A binder to this site on a nuclear transport factor 2 family protein from Hyphomicrobiales must satisfy a chemically mixed surface. Aromatic and aliphatic side chains that favor burial lie among serines, arginines and backbone groups that need hydrogen-bonding partners.

Target sequence: MPSDPVWTLERSFWLEGASFYDAHLHAGAVMIFPHMGTLDRISIIESLAAASRWTEVEMEERHTAAADHTIVLTYLAVAHRDTDPPYRAFCSSTYVRTGDDWMMLAHQQTPQD

Starting nanobody (VHH): QVQLVESGGGLVQAGGSLRLSCAASESISSFLFIGWFRQAPGPEREFVATILLVNGNTYYRNSVKGRFTISRDNAKNTVYLQMNNMKPEDTAVYYCAASNQLEGLLINGYDYWGQGTQVTVSS

This is the structural model for those sequences.
């Protein structure tokens, strides 16, 4: 049921690199990765210079909450790379409407275990 | 091919200090994280500490915060783990590992591993 453009963006944040993030992260964006504190936009994009990206991701248990110009997504991510077991994490992402675009403002991952 | 070589392990008395080194065969700035895991008798390696190399931020397992310090020397392609006020519970094989994943505290995000160095803390 996720024909919503923000679900397409969410998938791309798992699979794409620095140029995608630069185009779709809000100026004030923050992310929290497992057991880490907050990374700001600059640190996120700098990290992508060295980061490997996931090759596939499924997003299960999807929920969408909306208010005015804000959409919050929650889901269980199942991310794949190579032959390793998949990475499983409960996620939330907040998007804000900026002109005609949705920009990611916040993202957090909590490992399922 | 990336190689990580740990050194500095050994026997130390409780309350003592030990410094581990992890020398990388390539520039450490080519990795997102370099960190330390340890394995006591039992099946699982546990996270100890890691450093996000792009900005130098450090992350620690709660039980070692305040006692252990991770640091780096880019010129020597080396990451260090300074272990102070050591406890018998710190006894383990310590592994250096490197990751290019943003989820850098999770063991399955580390693709490059050293052979391990034994650390033994006697009471």
């Amino acid at each position: 049921m996720p024909s919503d453009p923000v679900w397409t963006l969410e998938r791309s944040f798992w699979l794409e690199g620095a140029s995608f993030y630069d185009a779709h992260l809000h100026a004030g964006a923050v992310m929290i990765f497992p057991h880490m504190g907050t990374l700001d936009r600059i640190s996120i994009i700098e990290s992508l210079a060295a980061a490997s990206r996931w090759t596939e991701v499924e997003m299960e248990e999807r929920h969408t909450a909306a208010a005015d110009h804000t959409i919050v997504l929650t889901y269980l991510a199942v991310a794949h790379r190579d032959t390793d077991p998949p990475y499983r994490a409960f996620c939330s992402s907040t998007y804000v409407r900026t002109g005609d675009d949705w920009m990611m403002l916040a993202h957090q991952q909590t490992p399922q275990d | 091919q990336v190689q990580l070589v740990e050194s500095g392990g050994g026997l130390v008395q409780a309350g003592g200090s030990l410094r581990l080194s992890c020398a990388a065969s390539e520039s450490i700035s080519s990795f997102l994280f370099i960190g330390w895991f340890r394995q006591a008798p039992g099946p699982e390696r546990e996270f100890v500490a890691t450093i996000l190399l792009v900005n130098g931020n450090t992350y620690y397992r709660n039980s070692v915060k305040g006692r252990f310090t991770i640091s780096r020397d880019n010129a020597k392609n080396t990451v260090y783990l300074q272990m102070n006020n050591m406890k018998p519970e710190d006894t383990a094989v310590y592994y250096c590992a490197a990751s290019n994943q943003l989820e850098g505290l999770l063991i399955n995000g580390y693709d490059y591993w050293g052979q391990g160095t034994q650390v033994t803390v006697s009471s």

All structures are computed, and each outcome is inferred from a model's assessment of the interface rather than measured. Nanobody numbering is sequential along the chain. Each step modifies the parent sequence, the best design so far, and a substitution is carried forward only where stated.

## Step 1

Leucine 32 to tyrosine alters a CDR1 residue resting on the target's helical Ser47, Ala50 and Ala51. The modelled interface deteriorates sharply. No reliable binding mode emerges, perhaps because the ring is too bulky to sit against this helix.

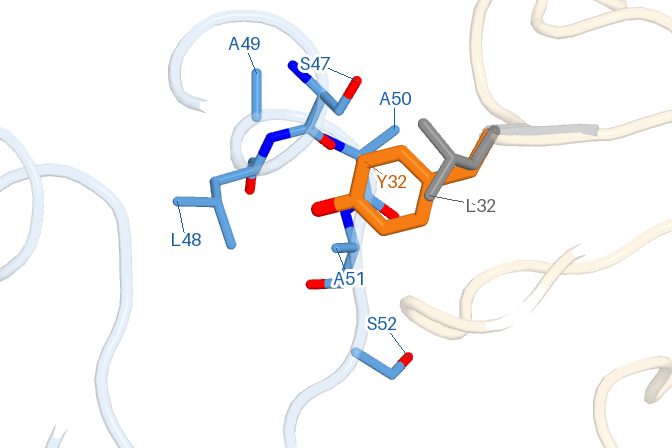
Leucine 32 (gray) to tyrosine (orange), overlaid on the parent pose beside target residues Ser47 to Ser52 (blue). Throughout, dashed lines are the polar contacts of just the one model drawn; the text follows the consensus of the predictions, so the two can differ.

## Step 2

Asparagine 108 to histidine changes a CDR3 residue whose backbone hydrogen-bonds to target Arg81. Predicted binding is essentially unchanged. The bond persists and the ring meets target Tyr87, without evident benefit.

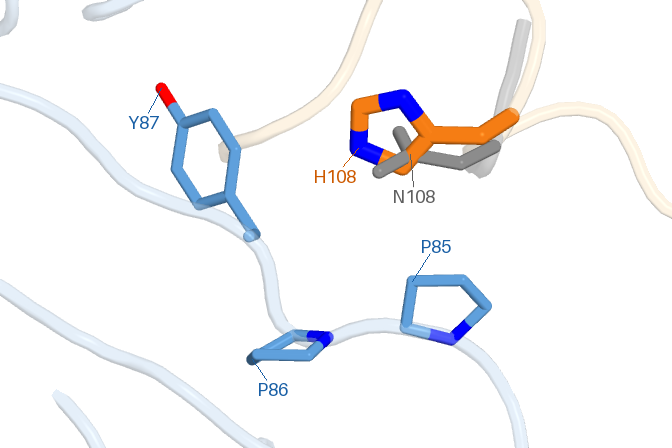
Asparagine 108 to histidine, with target Pro85, Pro86 and Tyr87.

## Step 3

Tyrosine 59 to phenylalanine removes the hydroxyl from a CDR2 ring lying against target Met36. The modelled interface holds level. Phe59 touches target His35 as well as Met36, while binder Glu103 loses target Pro34. The hydroxyl appears dispensable.

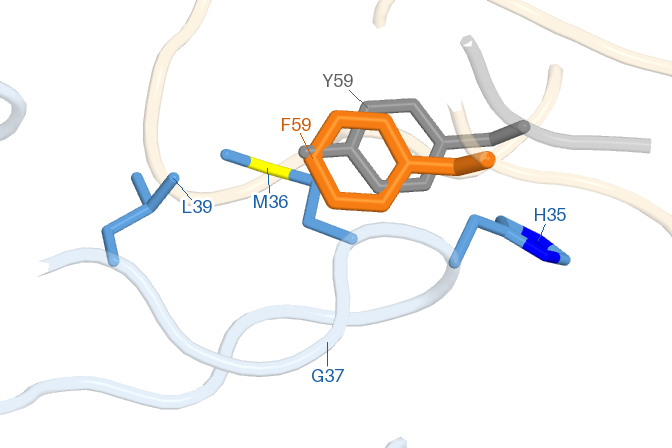
Tyrosine 59 to phenylalanine, near target His35, Met36 and Leu39.

## Step 4

Leucine 102 to aspartate replaces a CDR3 side chain in contact with target Phe33. The variant is a much poorer predicted binder. The model cannot place it with confidence, consistent with the cost of burying a carboxylate against an aromatic ring.

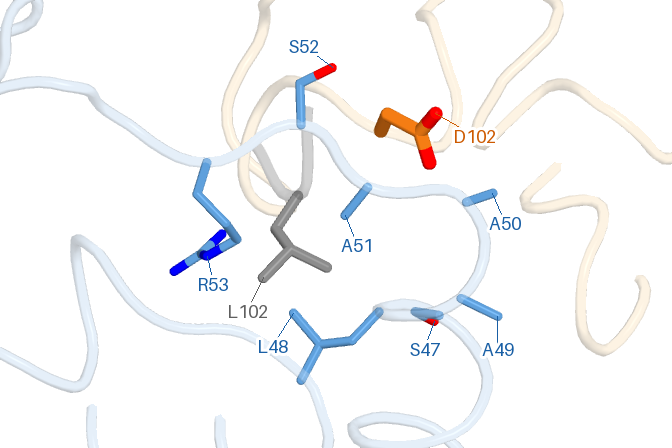
Leucine 102 to aspartate, overlaid on the parent pose beside target Ser47 to Arg53.

## Step 5

Glycine 109 to proline affects a CDR3 residue that only grazes target Arg81. This is predicted to destabilize the complex greatly. No dependable pose remains, and proline may forbid a backbone conformation that the loop needs.

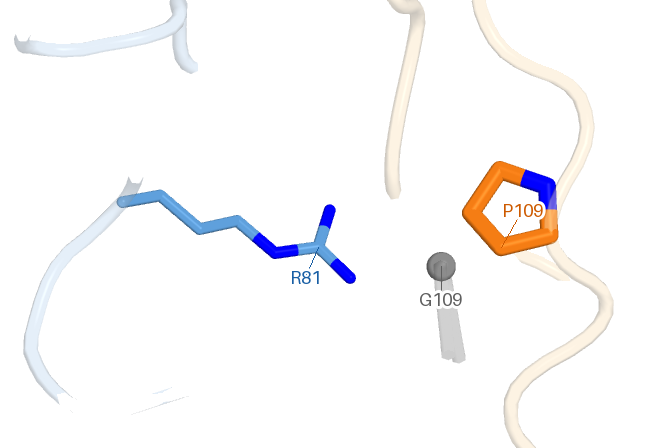
Glycine 109 to proline, with target Arg81.

## Step 6

Leucine 105 to isoleucine reshapes a CDR3 side chain lying on target His35 and Met36. The modelled interface deteriorates. Ile105 keeps both neighbors and adds target Pro34, so the contacts do not explain the decline.

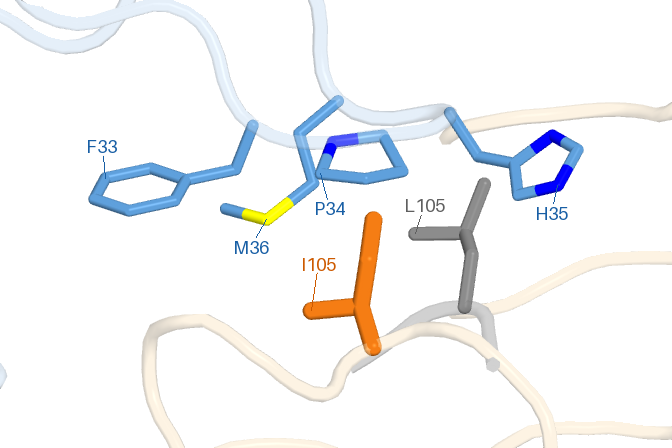
Leucine 105 to isoleucine, beside target Phe33 to Met36.

## Step 7

Leucine 105 to threonine puts a smaller, polar residue at the same contact with target His35 and Met36. The modelled interface improves greatly, and this variant becomes the parent sequence. Thr105 gives up Met36, retains His35 and hydrogen-bonds to the backbone of target Pro34. Isoleucine is also β-branched, so the hydroxyl is a likelier source of the gain than the branching.

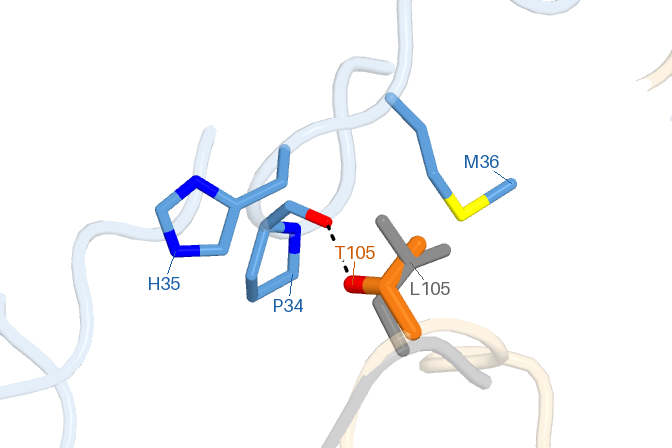
Leucine 105 to threonine, with target Pro34, His35 and Met36.

## Step 8

Glycine 109 to aspartate adds a charge where the binder brushes target Arg81. A much poorer predicted binder results. Asp109 forms a salt bridge with Arg81, as binder Glu103 does with target Arg53, but binder Leu32 and Leu102 leave target Ala51, and binder Gln101 loses its hydrogen bond to target Ser52. Together with the proline result, this suggests that the loop relies on glycine's small size or flexibility.

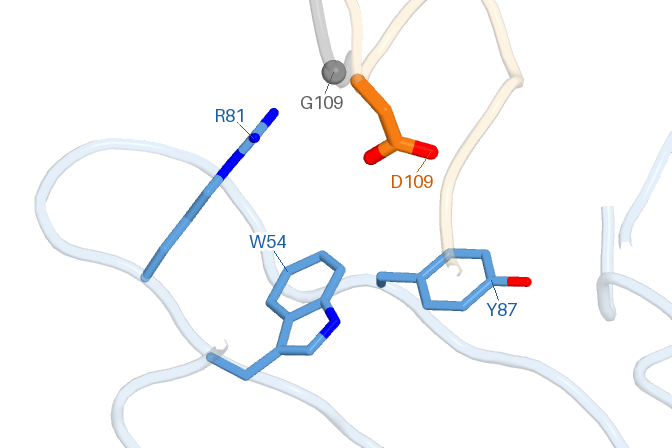
Glycine 109 to aspartate, with target Trp54, Arg81 and Tyr87.

## Step 9

Asparagine 57 to tyrosine enlarges a CDR2 residue that scarcely reaches target Leu39. The substitution is predicted to destabilize the complex. Tyr57 settles on Leu39 and the binder gains contacts at target His35 and Met36, but loses others at target Pro34, Ser47 and Ala51. The ring may shift the binder on the site.

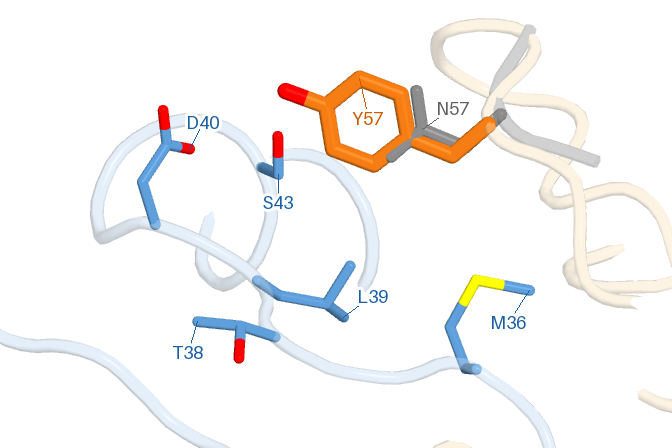
Asparagine 57 to tyrosine, near target Met36, Leu39 and Ser43.

## Step 10

Glycine 104 to isoleucine introduces a side chain where CDR3 lightly touches target Met36. The modelled interface deteriorates severely. No credible pose is found, suggesting that the loop lacks room for this bulk or needs glycine's backbone freedom.

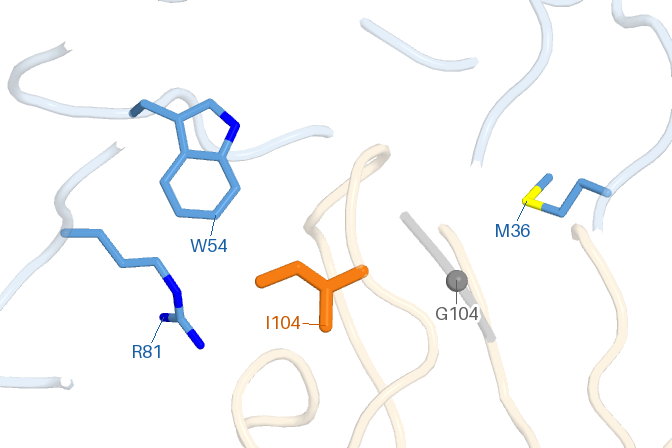
Glycine 104 to isoleucine, overlaid on the parent pose with target Met36, Trp54 and Arg81.

## Step 11

Phenylalanine 33 to tyrosine adds a hydroxyl to the CDR1 ring that meets target Met36. The variant is a far poorer predicted binder. Tyr33 still touches Met36, but contacts along the target helix rearrange, with binder Val54 leaving Ser47 and binder Leu102 trading Ala51 for Leu48. The hydroxyl may be hard to accommodate in this nonpolar contact.

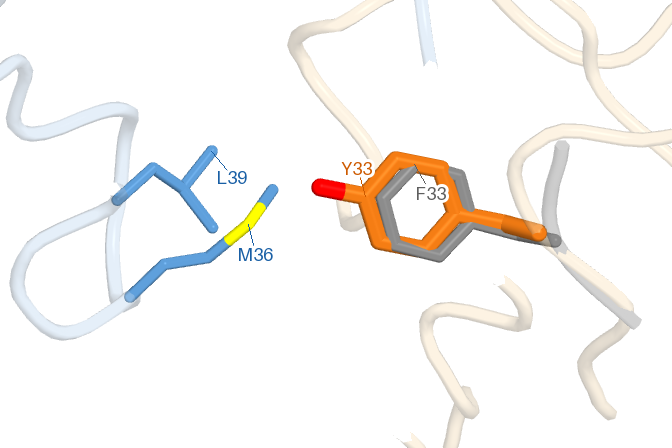
Phenylalanine 33 to tyrosine, with target Met36 and Leu39.

## Step 12

Leucine 102 to phenylalanine enlarges the side chain that contacts target Phe33 and, in this parent, Ala51. The change is predicted to stabilize the complex and is carried forward. Phe102 keeps target Phe33 and exchanges Ala51 for Ile44, Ser47 and Leu48. The ring probably fills this largely hydrophobic space more completely, outweighing packing lost by binder Val54 and Glu103.

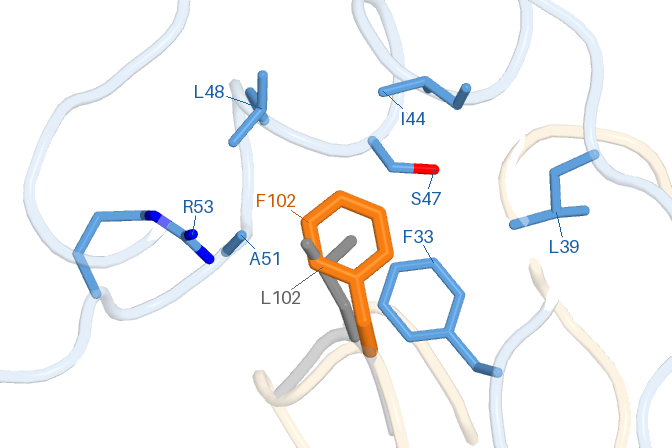
Leucine 102 to phenylalanine, among target Phe33, Ile44, Ser47 and Leu48.

## Step 13

Glutamate 103 to asparagine shortens and neutralizes a CDR3 residue that lies against target Phe33, Pro34 and Tyr87 and hydrogen-bonds to target Gln109. The modelled interface deteriorates markedly. Asn103 retains only Tyr87. It probably lacks the reach, although the lost charge may also matter.

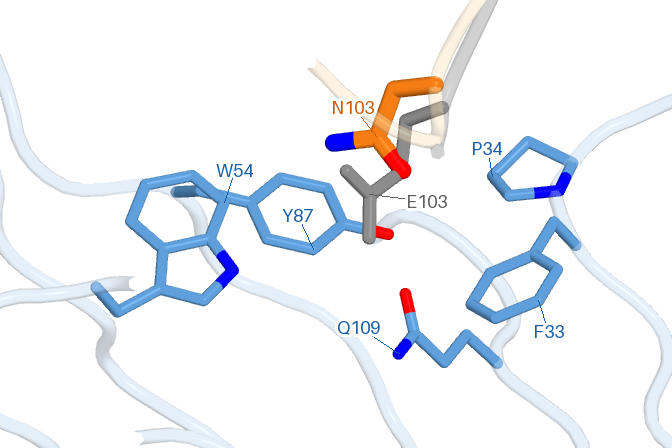
Glutamate 103 to asparagine, with target Phe33, Pro34, Tyr87 and Gln109.

## Step 14

Tyrosine 59 to histidine places a smaller, more polar ring at the contact with target Met36. Strong destabilization of the complex is predicted. His59 touches target His35 and Met36, as phenylalanine does, but binder Leu32 loses target Ala50 and Ala51. A larger, more hydrophobic ring may be needed to keep the binder seated.

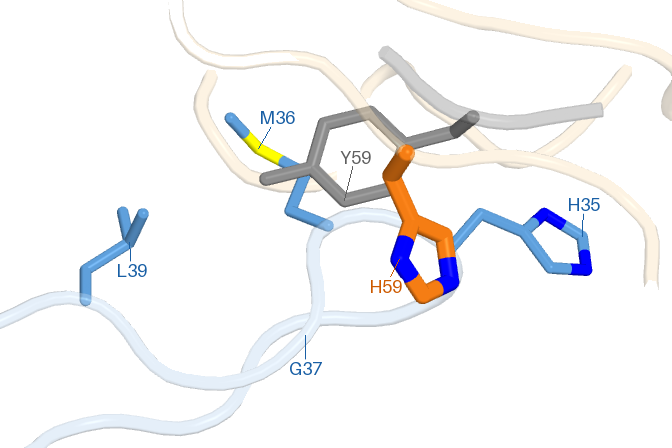
Tyrosine 59 to histidine, near target His35, Met36 and Leu39.

## Step 15

Leucine 106 to proline alters a CDR3 residue nestled against target Pro34, Tyr87 and Pro111. This gives a much poorer predicted binder. Pro106 reaches only Tyr87, and among wider rearrangements binder Asn55 loses its hydrogen bond to target Ser43. Reduced hydrophobic contact and a constrained backbone could both contribute.

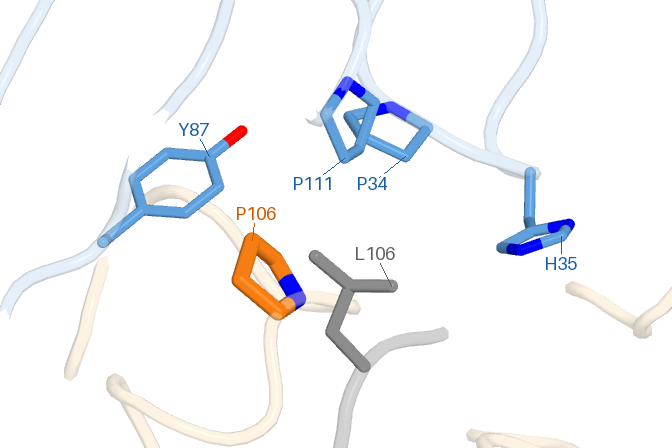
Leucine 106 to proline, with target Pro34, His35, Tyr87 and Pro111.

## Step 16

Phenylalanine 33 to isoleucine exchanges the ring on target Met36 for a branched aliphatic group. The modelled interface deteriorates substantially. Ile33 keeps Met36, but binder Leu32 moves onto that residue from target Ala50 and Ala51, and binder Tyr59 loses it. Given the tyrosine result, phenylalanine's particular shape seems to help position its neighbors.

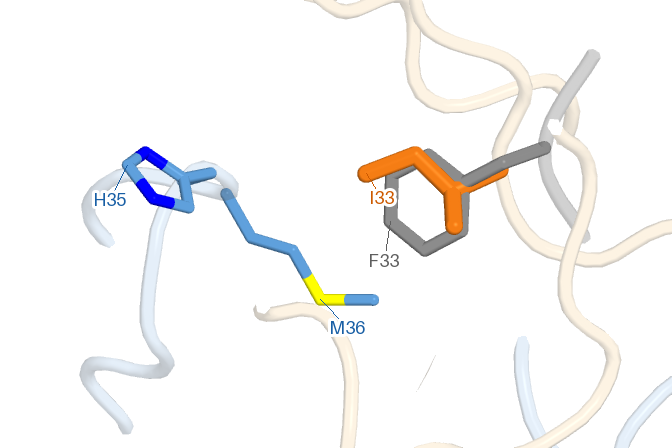
Phenylalanine 33 to isoleucine, with target His35 and Met36.

## Step 17

Asparagine 108 to glycine removes the side chain from the residue whose backbone bonds to target Arg81. The substitution is predicted to destabilize the complex considerably. Gly108 makes no persistent target contact. Since histidine preserves the bond, a side chain here may serve mainly to hold the backbone in place.

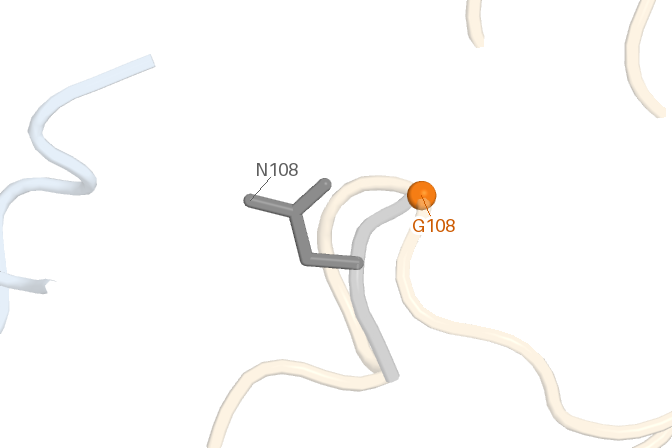
Asparagine 108 to glycine, with the parent binder overlaid on the new pose and no target residue near enough to draw.

## What the predictions favor

The best design combines leucine 105 to threonine with leucine 102 to phenylalanine. It is a far better predicted binder than the starting nanobody, and its interface is modelled with confidence.

Final sequence: QVQLVESGGGLVQAGGSLRLSCAASESISSFLFIGWFRQAPGPEREFVATILLVNGNTYYRNSVKGRFTISRDNAKNTVYLQMNNMKPEDTAVYYCAASNQFEGTLINGYDYWGQGTQVTVSS

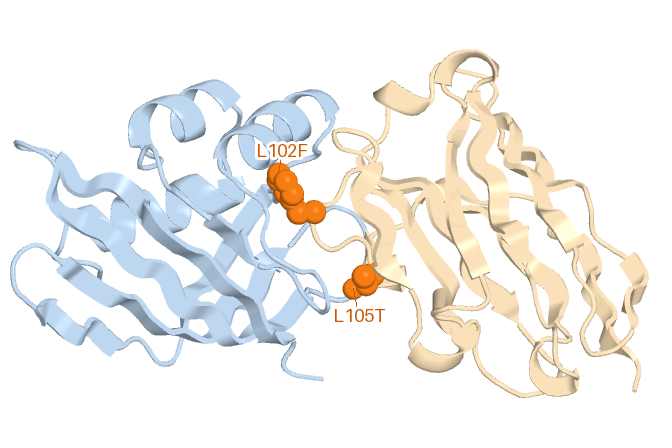
The final complex, with the target pale blue, the binder pale orange and the substituted side chains as orange spheres.

CDR3 carries most of the modelled interface. The predictions favor an aromatic ring at binder position 102 against target Phe33, Ile44 and Leu48, and a small hydrogen-bond donor at 105 for the target Pro34 backbone. They also favor glutamate at 103, reaching target Gln109, and leucine at 106 against target Pro34, Tyr87 and Pro111. Asparagine or histidine at 108 maintains the backbone bond to target Arg81. Binder Asn100 and Gln101 bond to the target backbone and Asp111 pairs with Arg81, although these positions are untested.

Outside CDR3, the target helix suits leucine at binder position 32, while target Met36 suits phenylalanine at 33 and tyrosine or phenylalanine at 59. The predictions disfavor replacing the binder's glycines at 104 and 109, introducing aspartate at 102, proline at 106 or glycine at 108, and placing tyrosine at 32 or 57. An added contact, even a salt bridge, is not expected to help if it displaces the packing already in place.